The surface this nanobody covers is part helix and part loop, with a hydrophobic patch near the target's N-terminus and polar and acidic side chains alongside. The target is a DUF7662 domain-containing protein from an unclassified member of the Acidobacteriota.

The target sequence, which may be a single domain of that protein, is: MTMPASSLFAMPAEFRSLYKYLHDRYADTVVLTFTEMEDLLGFALPDVARVEQAWWANADPDSPSPQSLSWMQADRTATPRLPAQVVVFERTSD

The starting nanobody is: DVQLVESGGGLVQPGGSLRLSCAASESRFHRFIMAWYRQGPGEQRELVAVITQGGSTEYADSVKGRFTISRDNAKNMVYLLMSNLRPEDTAVYYCNRLFGEPWGQGTQVTVSS

The two are predicted to dock like this:
């Protein structure tokens, strides 16, 4: 059985664009609609991201999800507003 | 706002050891996954070792068992201990946040008889 590409070395390149966008924003608060996020990523969000708060969790520092690496390494946290289909990325406070 | 200064490189014989250091000026250093990269002559920069905030590590297959990444969050330092060095380890070594830019000047490691 082929192991999935879950290591930090194998981070999918598609989330790098979100990292770069968030890193480059001056504002402390960045709001993206899910459509805007999909335009930035170049692919549709998985269904779970649209309905599950947990997909957006700022995961365990020792086992981050691929998506959470993009905002965590840009020093931000994600807060989805699922009924509105938006996500808020706040700069992490000291 | 993050400045990273690599040091500890040099000329070493095959089979030798070196310890690279990376000094970070960022007060929030402890929040980031940190990495060492290297770029050999005429090659693209490649990821060599990764260390999470909690100390979990991962290595490129080419260096497993020979290189050890570590960090000291109190001192804002990342280290790369390189053992049993080979000529193919010759490269400029860079540290950064995983996915980070921009790059520092790096530190040259040359493994040659």
């Amino acid at each position: 059985m082929t192991m999935p590409a879950s290591s930090l070395f194998a981070m999918p390149a598609e989330f790098r664009s979100l990292y770069k966008y968030l890193h480059d924003r001056y504002a402390d608060t960045v709001v993206l609609t899910f459509t805007e996020m999909e335009d930035l990523l170049g692919f549709a969000l998985p269904d779970v991201a649209r309905v599950e708060q947990a997909w957006w969790a700022n995961a365990d520092p020792d086992s981050p999800s691929p998506q959470s690496l993009s905002w965590m390494q840009a020093d931000r946290t994600a807060t989805p507003r699922l009924p509105a289909q938006v996500v808020v990325f706040e700069r992490t406070s000291d | 706002d993050v400045q990273l200064v690599e040091s500890g490189g040099g000329l070493v014989q095959p089979g030798g050891s070196l310890r690279l250091s990376c000094a970070a000026s960022e007060s929030r250093f402890h929040r980031f996954i940190m990495a060492w990269y290297r770029q050999g002559p005429g090659e693209q920069r490649e990821l060599v070792a990764v260390i999470t905030q909690g100390g979990s590590t991962e290595y490129a297959d080419s260096v497993k068992g020979r290189f050890t990444i570590s960090r000291d969050n109190a001192k804002n330092m990342v280290y790369l201990l390189m053992s049993n060095l080979r000529p193919e380890d010759t490269a400029v070594y860079y540290c950064n946040r995983l996915f980070g830019e921009p790059w520092g000047q790096g530190t040259q490691v040359t493994v040659s008889s």

All structures here, and all judgments that binding rises, falls or holds, are computed rather than measured. Numbering runs sequentially along each chain and follows no antibody scheme.

At the start, the binder's L47, V50 and A60 gather around target F9, and its E58 hydrogen-bonds to target S7. In CDR1, R28 and R31 form salt bridges with target D75, while T52 and Q53 of CDR2 meet the target loop carrying P61 and D62. Target Q73 is held by the backbones of binder I33 and L98, and F99 of CDR3 rests against target M11, Y19 and L69. This design serves as the current lead until a variant outperforms it.

If Y59L/L98K/G100R is introduced, binding is predicted to weaken. Binder L98 lies against target L8 in the lead, whereas the other two residues only graze target F9 and Y19. The variant cannot be placed reliably, so its contacts are unknown. A lysine beside a hydrophobic patch is a plausible culprit, but the three substitutions cannot be separated.

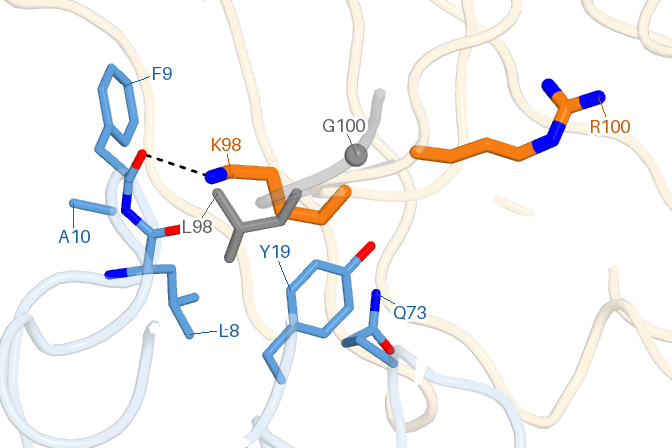
L98K and G100R near target L8, Y19 and Q73, with old side chains in gray, new ones in orange and target residues in blue. Throughout, dashed lines are the polar contacts of just the one model drawn; some don't hold up in repeat predictions, and the text doesn't count them.

I33Q yields a much looser binder in the model. This CDR1 isoleucine contacts target L8 and Q73, and its backbone hydrogen-bonds to the latter. No dependable pose emerges with glutamine, whose longer, polar side chain may be hard to bury beside the target leucine.

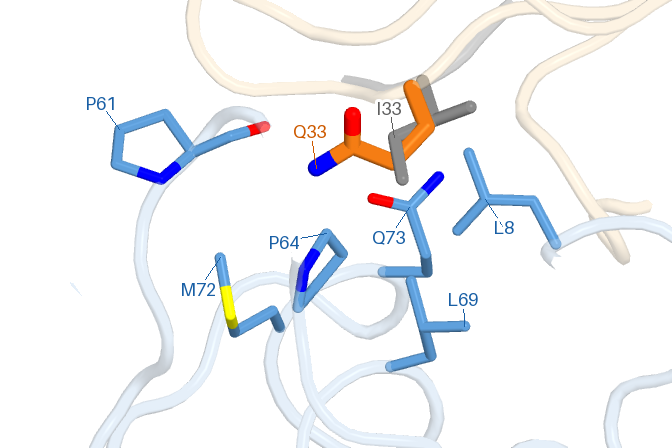
I33Q among target L8, L69, M72 and Q73.

For G54D, the computed verdict is impairment. The CDR2 glycine sits just within reach of target D62. The variant's placement is uncertain, but repulsion between two neighboring carboxylates would be a natural explanation.

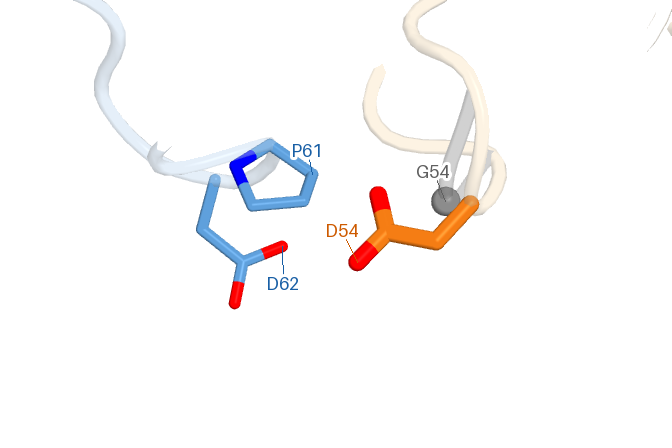
G54D beside target P61 and D62.

T52E likely disfavors complex formation. Binder T52 leans on target D62 and hydrogen-bonds to it, and the variant finds no convincing pose. Glutamate removes the hydroxyl donor and adds both length and negative charge, which presumably suits this acidic loop poorly.

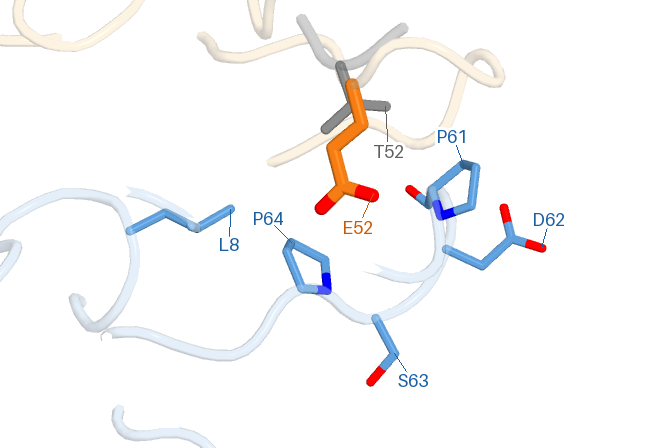
T52E with target L8, P61, D62 and P64.

With G54A/Y59N/G100A, binding is expected to stay about the same. Binder A54 now contacts target P61, while positions 59 and 100 remain at the fringes of target F9 and Y19. Small, uncharged replacements for the two glycines seem tolerable in this combination, but the starting design stays the lead.

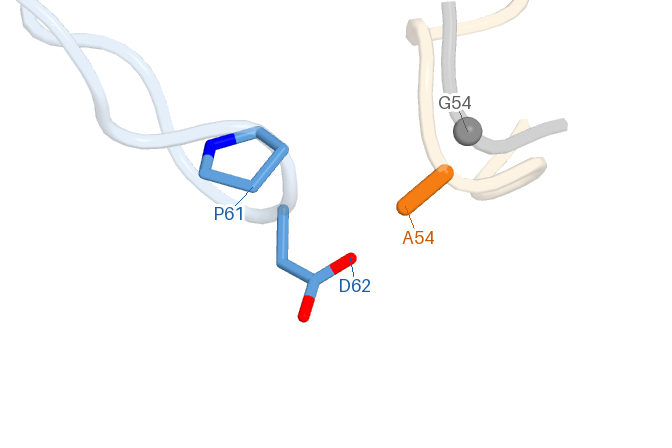
G54A beside target P61 and D62.

R97P gives a binder predicted to be tighter, and it becomes the current lead. The arginine, at the base of CDR3, only brushes target Y19, H23 and Q73, and proline keeps just the light touch on Q73. Elsewhere, binder F99 gains target A10 and binder I33 loses target L8. These contacts hardly explain the gain, which may come from a change in how CDR3 sits.

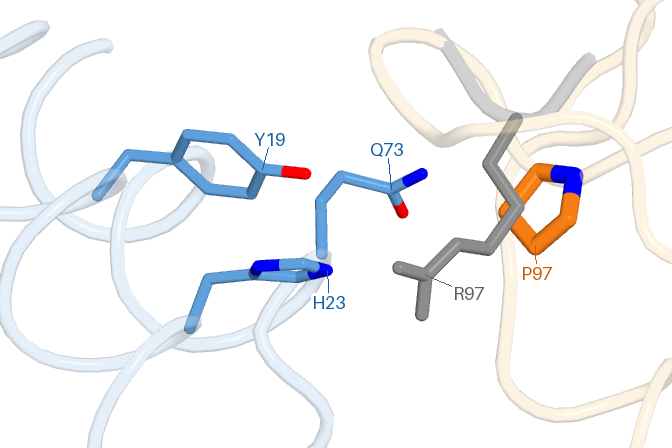
R97P with target Y19, H23 and Q73.

When P97K is introduced, the modelled verdict is no change. Lysine makes a hydrogen bond to the backbone of target Q73, while binder F99 gives up its contact with target A10. The two effects may cancel, so proline is not the only workable residue here, although the lead keeps it.

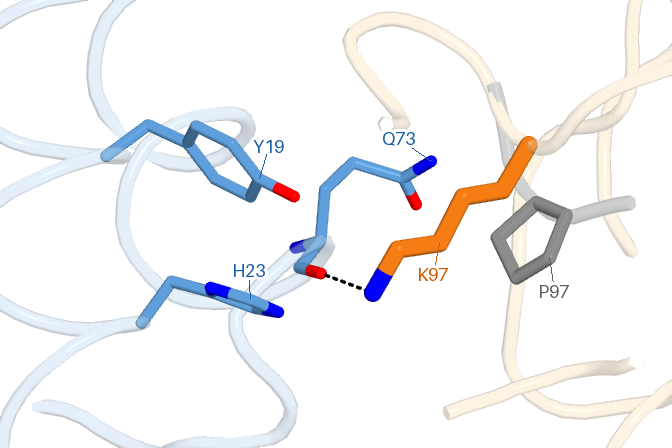
P97K with target Y19, H23 and Q73.

F99A is predicted to disfavor complex formation strongly. In the current lead the ring lies against target A10, M11 and Y19, and the residue's backbone hydrogen-bonds to that tyrosine. Cutting it to a methyl group leaves no trustworthy pose, suggesting that this design relies on the ring as a hydrophobic anchor.

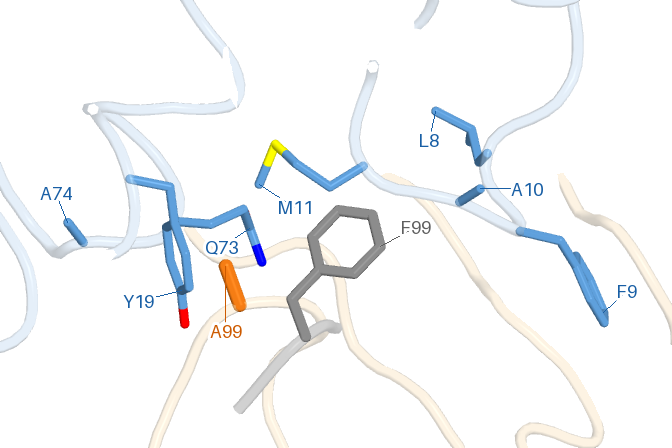
F99A, with the variant laid onto the earlier design's pose, near target A10, M11 and Y19.

If the lead takes R31F/Y59L/P97T, computed binding weakens. Binder R31 forms salt bridges with target D75 and D94 and a hydrogen bond to the backbone of S93. Phenylalanine lies against target M72, D75 and T92 but can replace none of those polar bonds. Binder positions 59 and 97 stay marginal, and L98 loses target L8. The missing salt bridges are a reasonable suspect, though R31F is not isolated here.

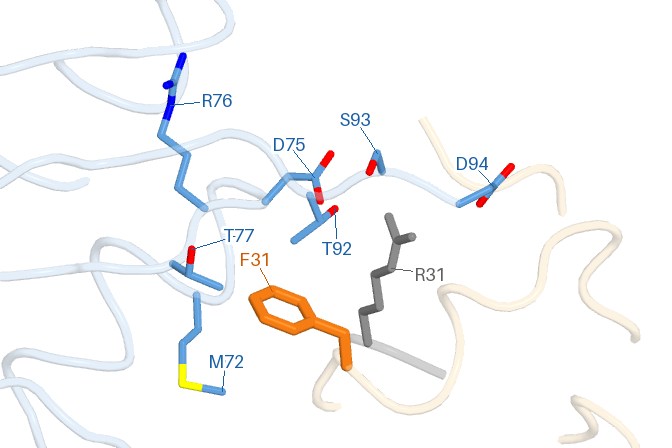
R31F among target M72, D75, T92, S93 and D94.

P97G yields what the model rates a looser binder. Glycine has no steady contact with the target, and its neighbors rearrange. Binder L98 loses both target L8 and its backbone hydrogen bond to target Q73, while binder F99 trades target A10 for R16 and S70. Since proline and lysine both serve at this position, the trouble may be the extra backbone freedom of glycine.

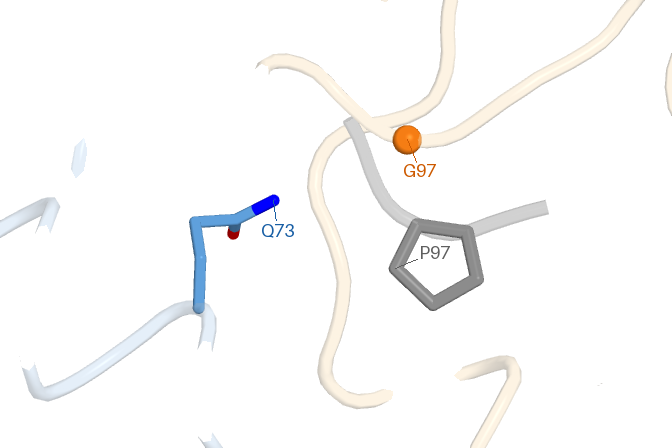
P97G beside target Q73.

The predicted verdict on G100M is impairment. Glycine at this CDR3 position skims target Y19, and methionine does little more, skimming Y19 and Q73. Binder R31 even gains a hydrogen bond to the backbone of target D94, so the contacts do not account for the loss. Given that alanine is tolerated in an earlier combination, the loop may simply prefer a small residue.

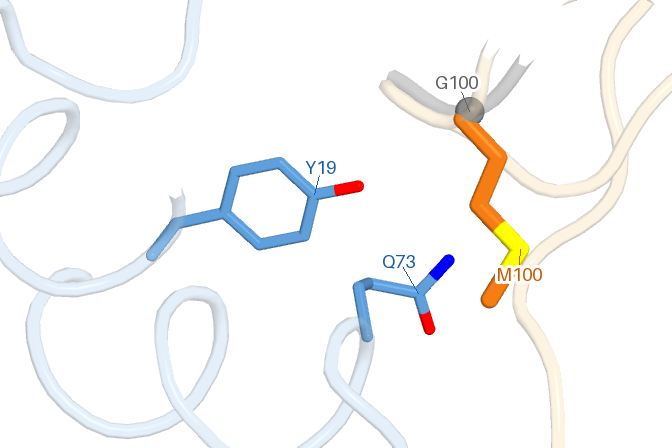
G100M with target Y19 and Q73.

T52S likely works against complex formation. Serine keeps the hydrogen bond to target D62, yet binder L98 and F99 lose their contacts with target L8 and A10, respectively. A hydroxyl alone appears insufficient, and the threonine methyl may help seat the binder in a way that is felt as far off as CDR3.

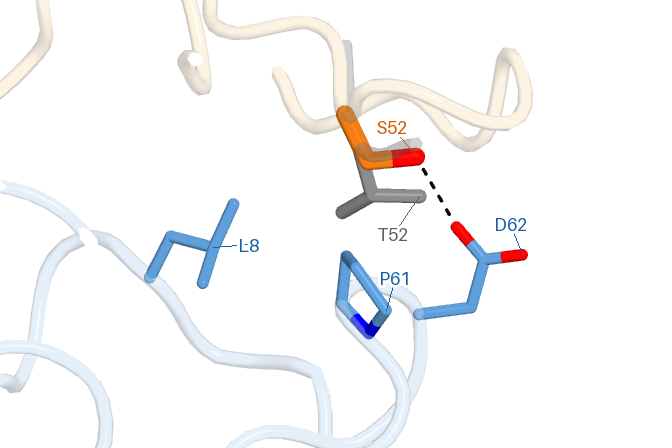
T52S with target L8, P61 and D62.

If I33T/P97K/F99A is introduced, binding is predicted to improve, and all three substitutions pass into the current lead. Binder T33 keeps the backbone hydrogen bond to target Q73 without the isoleucine's packing, and K97 bonds to the backbone of that same glutamine. Binder A99 still reaches target M11 and Y19. Elsewhere, binder D1 gains a hydrogen bond to target H23 and binder T52 settles against target L8 and P64, while binder R31 and L98 lose their packing with target T92 and L8.

On the same lead, F99A alone is very damaging and P97K alone is neutral, so the effect of a substitution here depends on its company. Smaller side chains at 33 and 99 may together let the nanobody reseat itself, but no single change can take the credit.

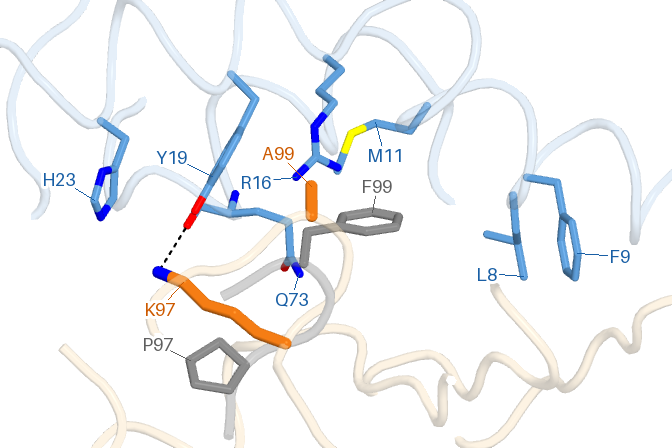
F99A and P97K among target M11, R16, Y19, H23 and Q73.

V50F, applied to this lead, yields a far looser binder by prediction. The CDR2 valine fits against target L8 and F9, in the middle of the hydrophobic patch. With phenylalanine the complex has no well-defined arrangement, probably because the ring is too large for a space that valine already fills.

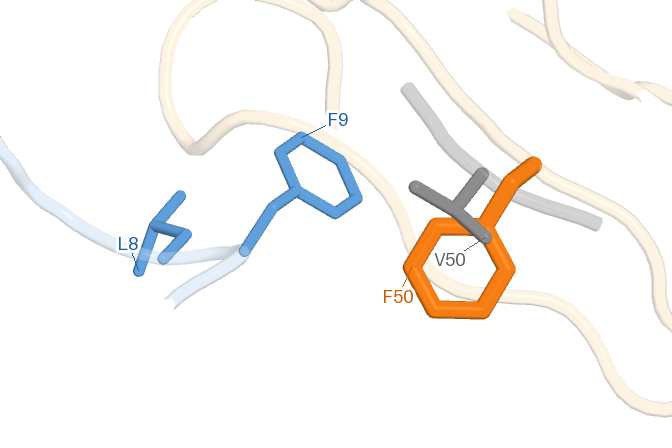
V50F against target L8 and F9.

For T52L, the computed verdict is severe impairment. In this lead, the threonine contacts target L8 and P64 and hydrogen-bonds to the backbone of target P61. Leucine keeps the packing and adds target D62, but cannot make that bond. The backbone hydrogen bond between binder G54 and target P61 also goes, as does the contact of binder F32 with target D75. Taken with glutamate and serine, this suggests that the site needs threonine's compact pairing of hydroxyl and methyl.

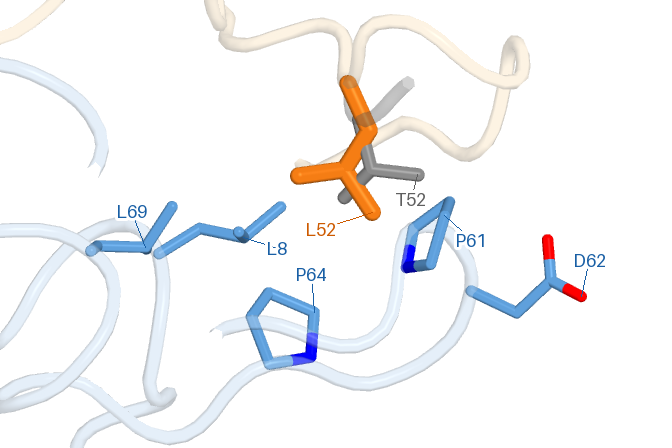
T52L among target L8, P61, D62 and P64.

F32Y is predicted to favor complex formation, and it is carried into the current lead. The CDR1 ring still lies against target Q73 and D75, and the new hydroxyl hydrogen-bonds to that aspartate. The gain probably comes from giving the carboxylate a polar partner while preserving the existing fit.

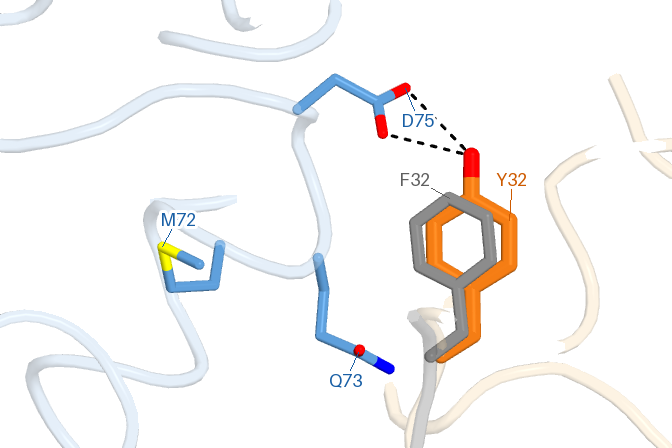
F32Y with target M72, Q73 and D75.

With G54D/L98I/G100L, binding is expected to weaken sharply. In the lead, binder G54 bonds backbone to backbone with target P61, binder L98 contacts target M11 and P12 while holding Q73 through its backbone, and binder G100 grazes target Y19. The variant gives no reliable pose to compare. G54D is already unfavorable by itself in the starting design, and branching at 98 or bulk at 100 could add to the cost.

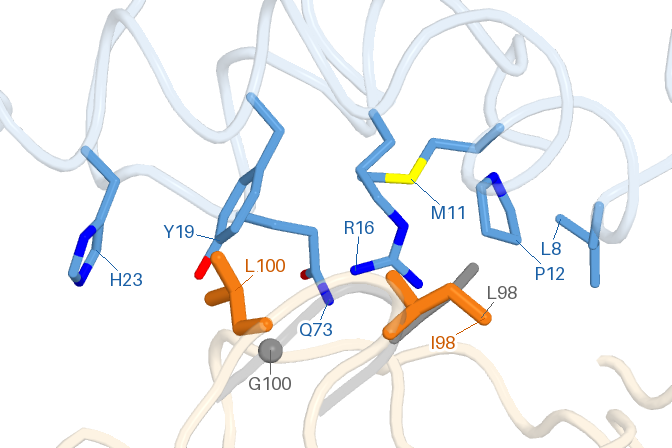
L98I and G100L, with the variant laid onto the earlier design's pose, near target M11, P12, Y19 and Q73.

G54E makes for a much looser binder in the model. Glutamate lies against target P61 and D62, bringing its charge close to that of the aspartate. The glycine's backbone bond to target P61 disappears, along with the bond from binder T52 to the same residue. As with aspartate here, charge repulsion is the likely cause.

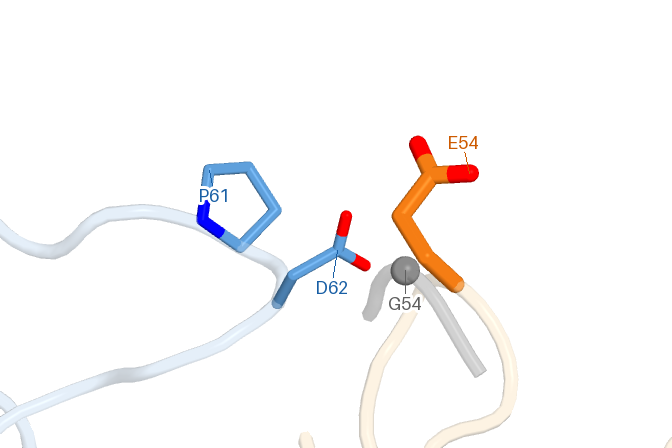
G54E beside target P61 and D62.

If R28K/S56N/L98F is introduced, the predicted verdict is a large impairment. Binder K28 fails to keep the arginine's salt bridge with target D75, whereas N56 preserves the serine's hydrogen bond to the backbone of target D62. Binder F98 retains its backbone bond to target Q73 but shifts from target M11 and P12 to L8, M11 and L69. Binder T33 gains target L69, and binder V50, T52 and E58 all lose their packing with target L8. Either the broken salt bridge or a ring that crowds CDR2 off that leucine could be responsible.

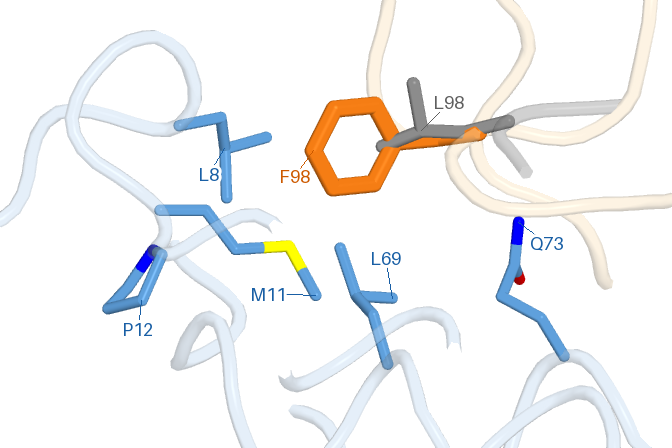
L98F among target L8, M11, P12, L69 and Q73.

The best design overall carries F32Y/I33T/R97K/F99A relative to the start. It is predicted to bind far better than the starting nanobody, and its interface is modelled with confidence.

Its sequence is: DVQLVESGGGLVQPGGSLRLSCAASESRFHRYTMAWYRQGPGEQRELVAVITQGGSTEYADSVKGRFTISRDNAKNMVYLLMSNLRPEDTAVYYCNKLAGEPWGQGTQVTVSS

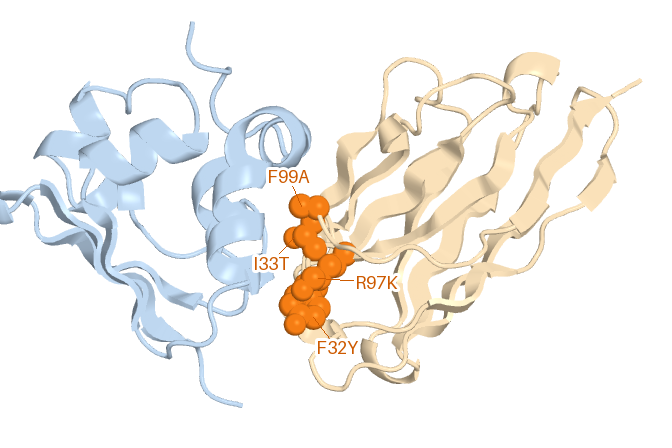
The whole final complex, with the target in pale blue, the binder in pale orange and the side chains that differ from the start as orange spheres.

The predictions favor a binder that covers target L8 and F9 with modestly sized side chains. Binder L47, V50 and A60 do this, helped by E58 and its hydrogen bond to target S7. Against the target loop from P61 to P64, they favor threonine at binder position 52 and a small, uncharged residue at 54, where glycine makes a backbone hydrogen bond. Around target D75 and S93, they favor charged and hydrogen-bonding partners, namely tyrosine at 32 and, on less direct evidence, the arginines at 28 and 31.

Target Q73 is central in the final model, bonded to the backbones of binder T33 and L98 and to the side chain of K97. Binder residues 97 to 99 also cover target M11, P12 and Y19, while binder D1 and E101 pair with target H23 and K20. Alanine at 99 is favored only in the company of T33 and K97, so those three are best kept as a set.

The predictions argue against acidic residues at binder positions 52 and 54 near target D62, larger hydrophobic side chains at 50, 52 or 100, glutamine at 33 and glycine at 97. On this surface they reward a close fit with well-placed hydrogen bonds more than added bulk.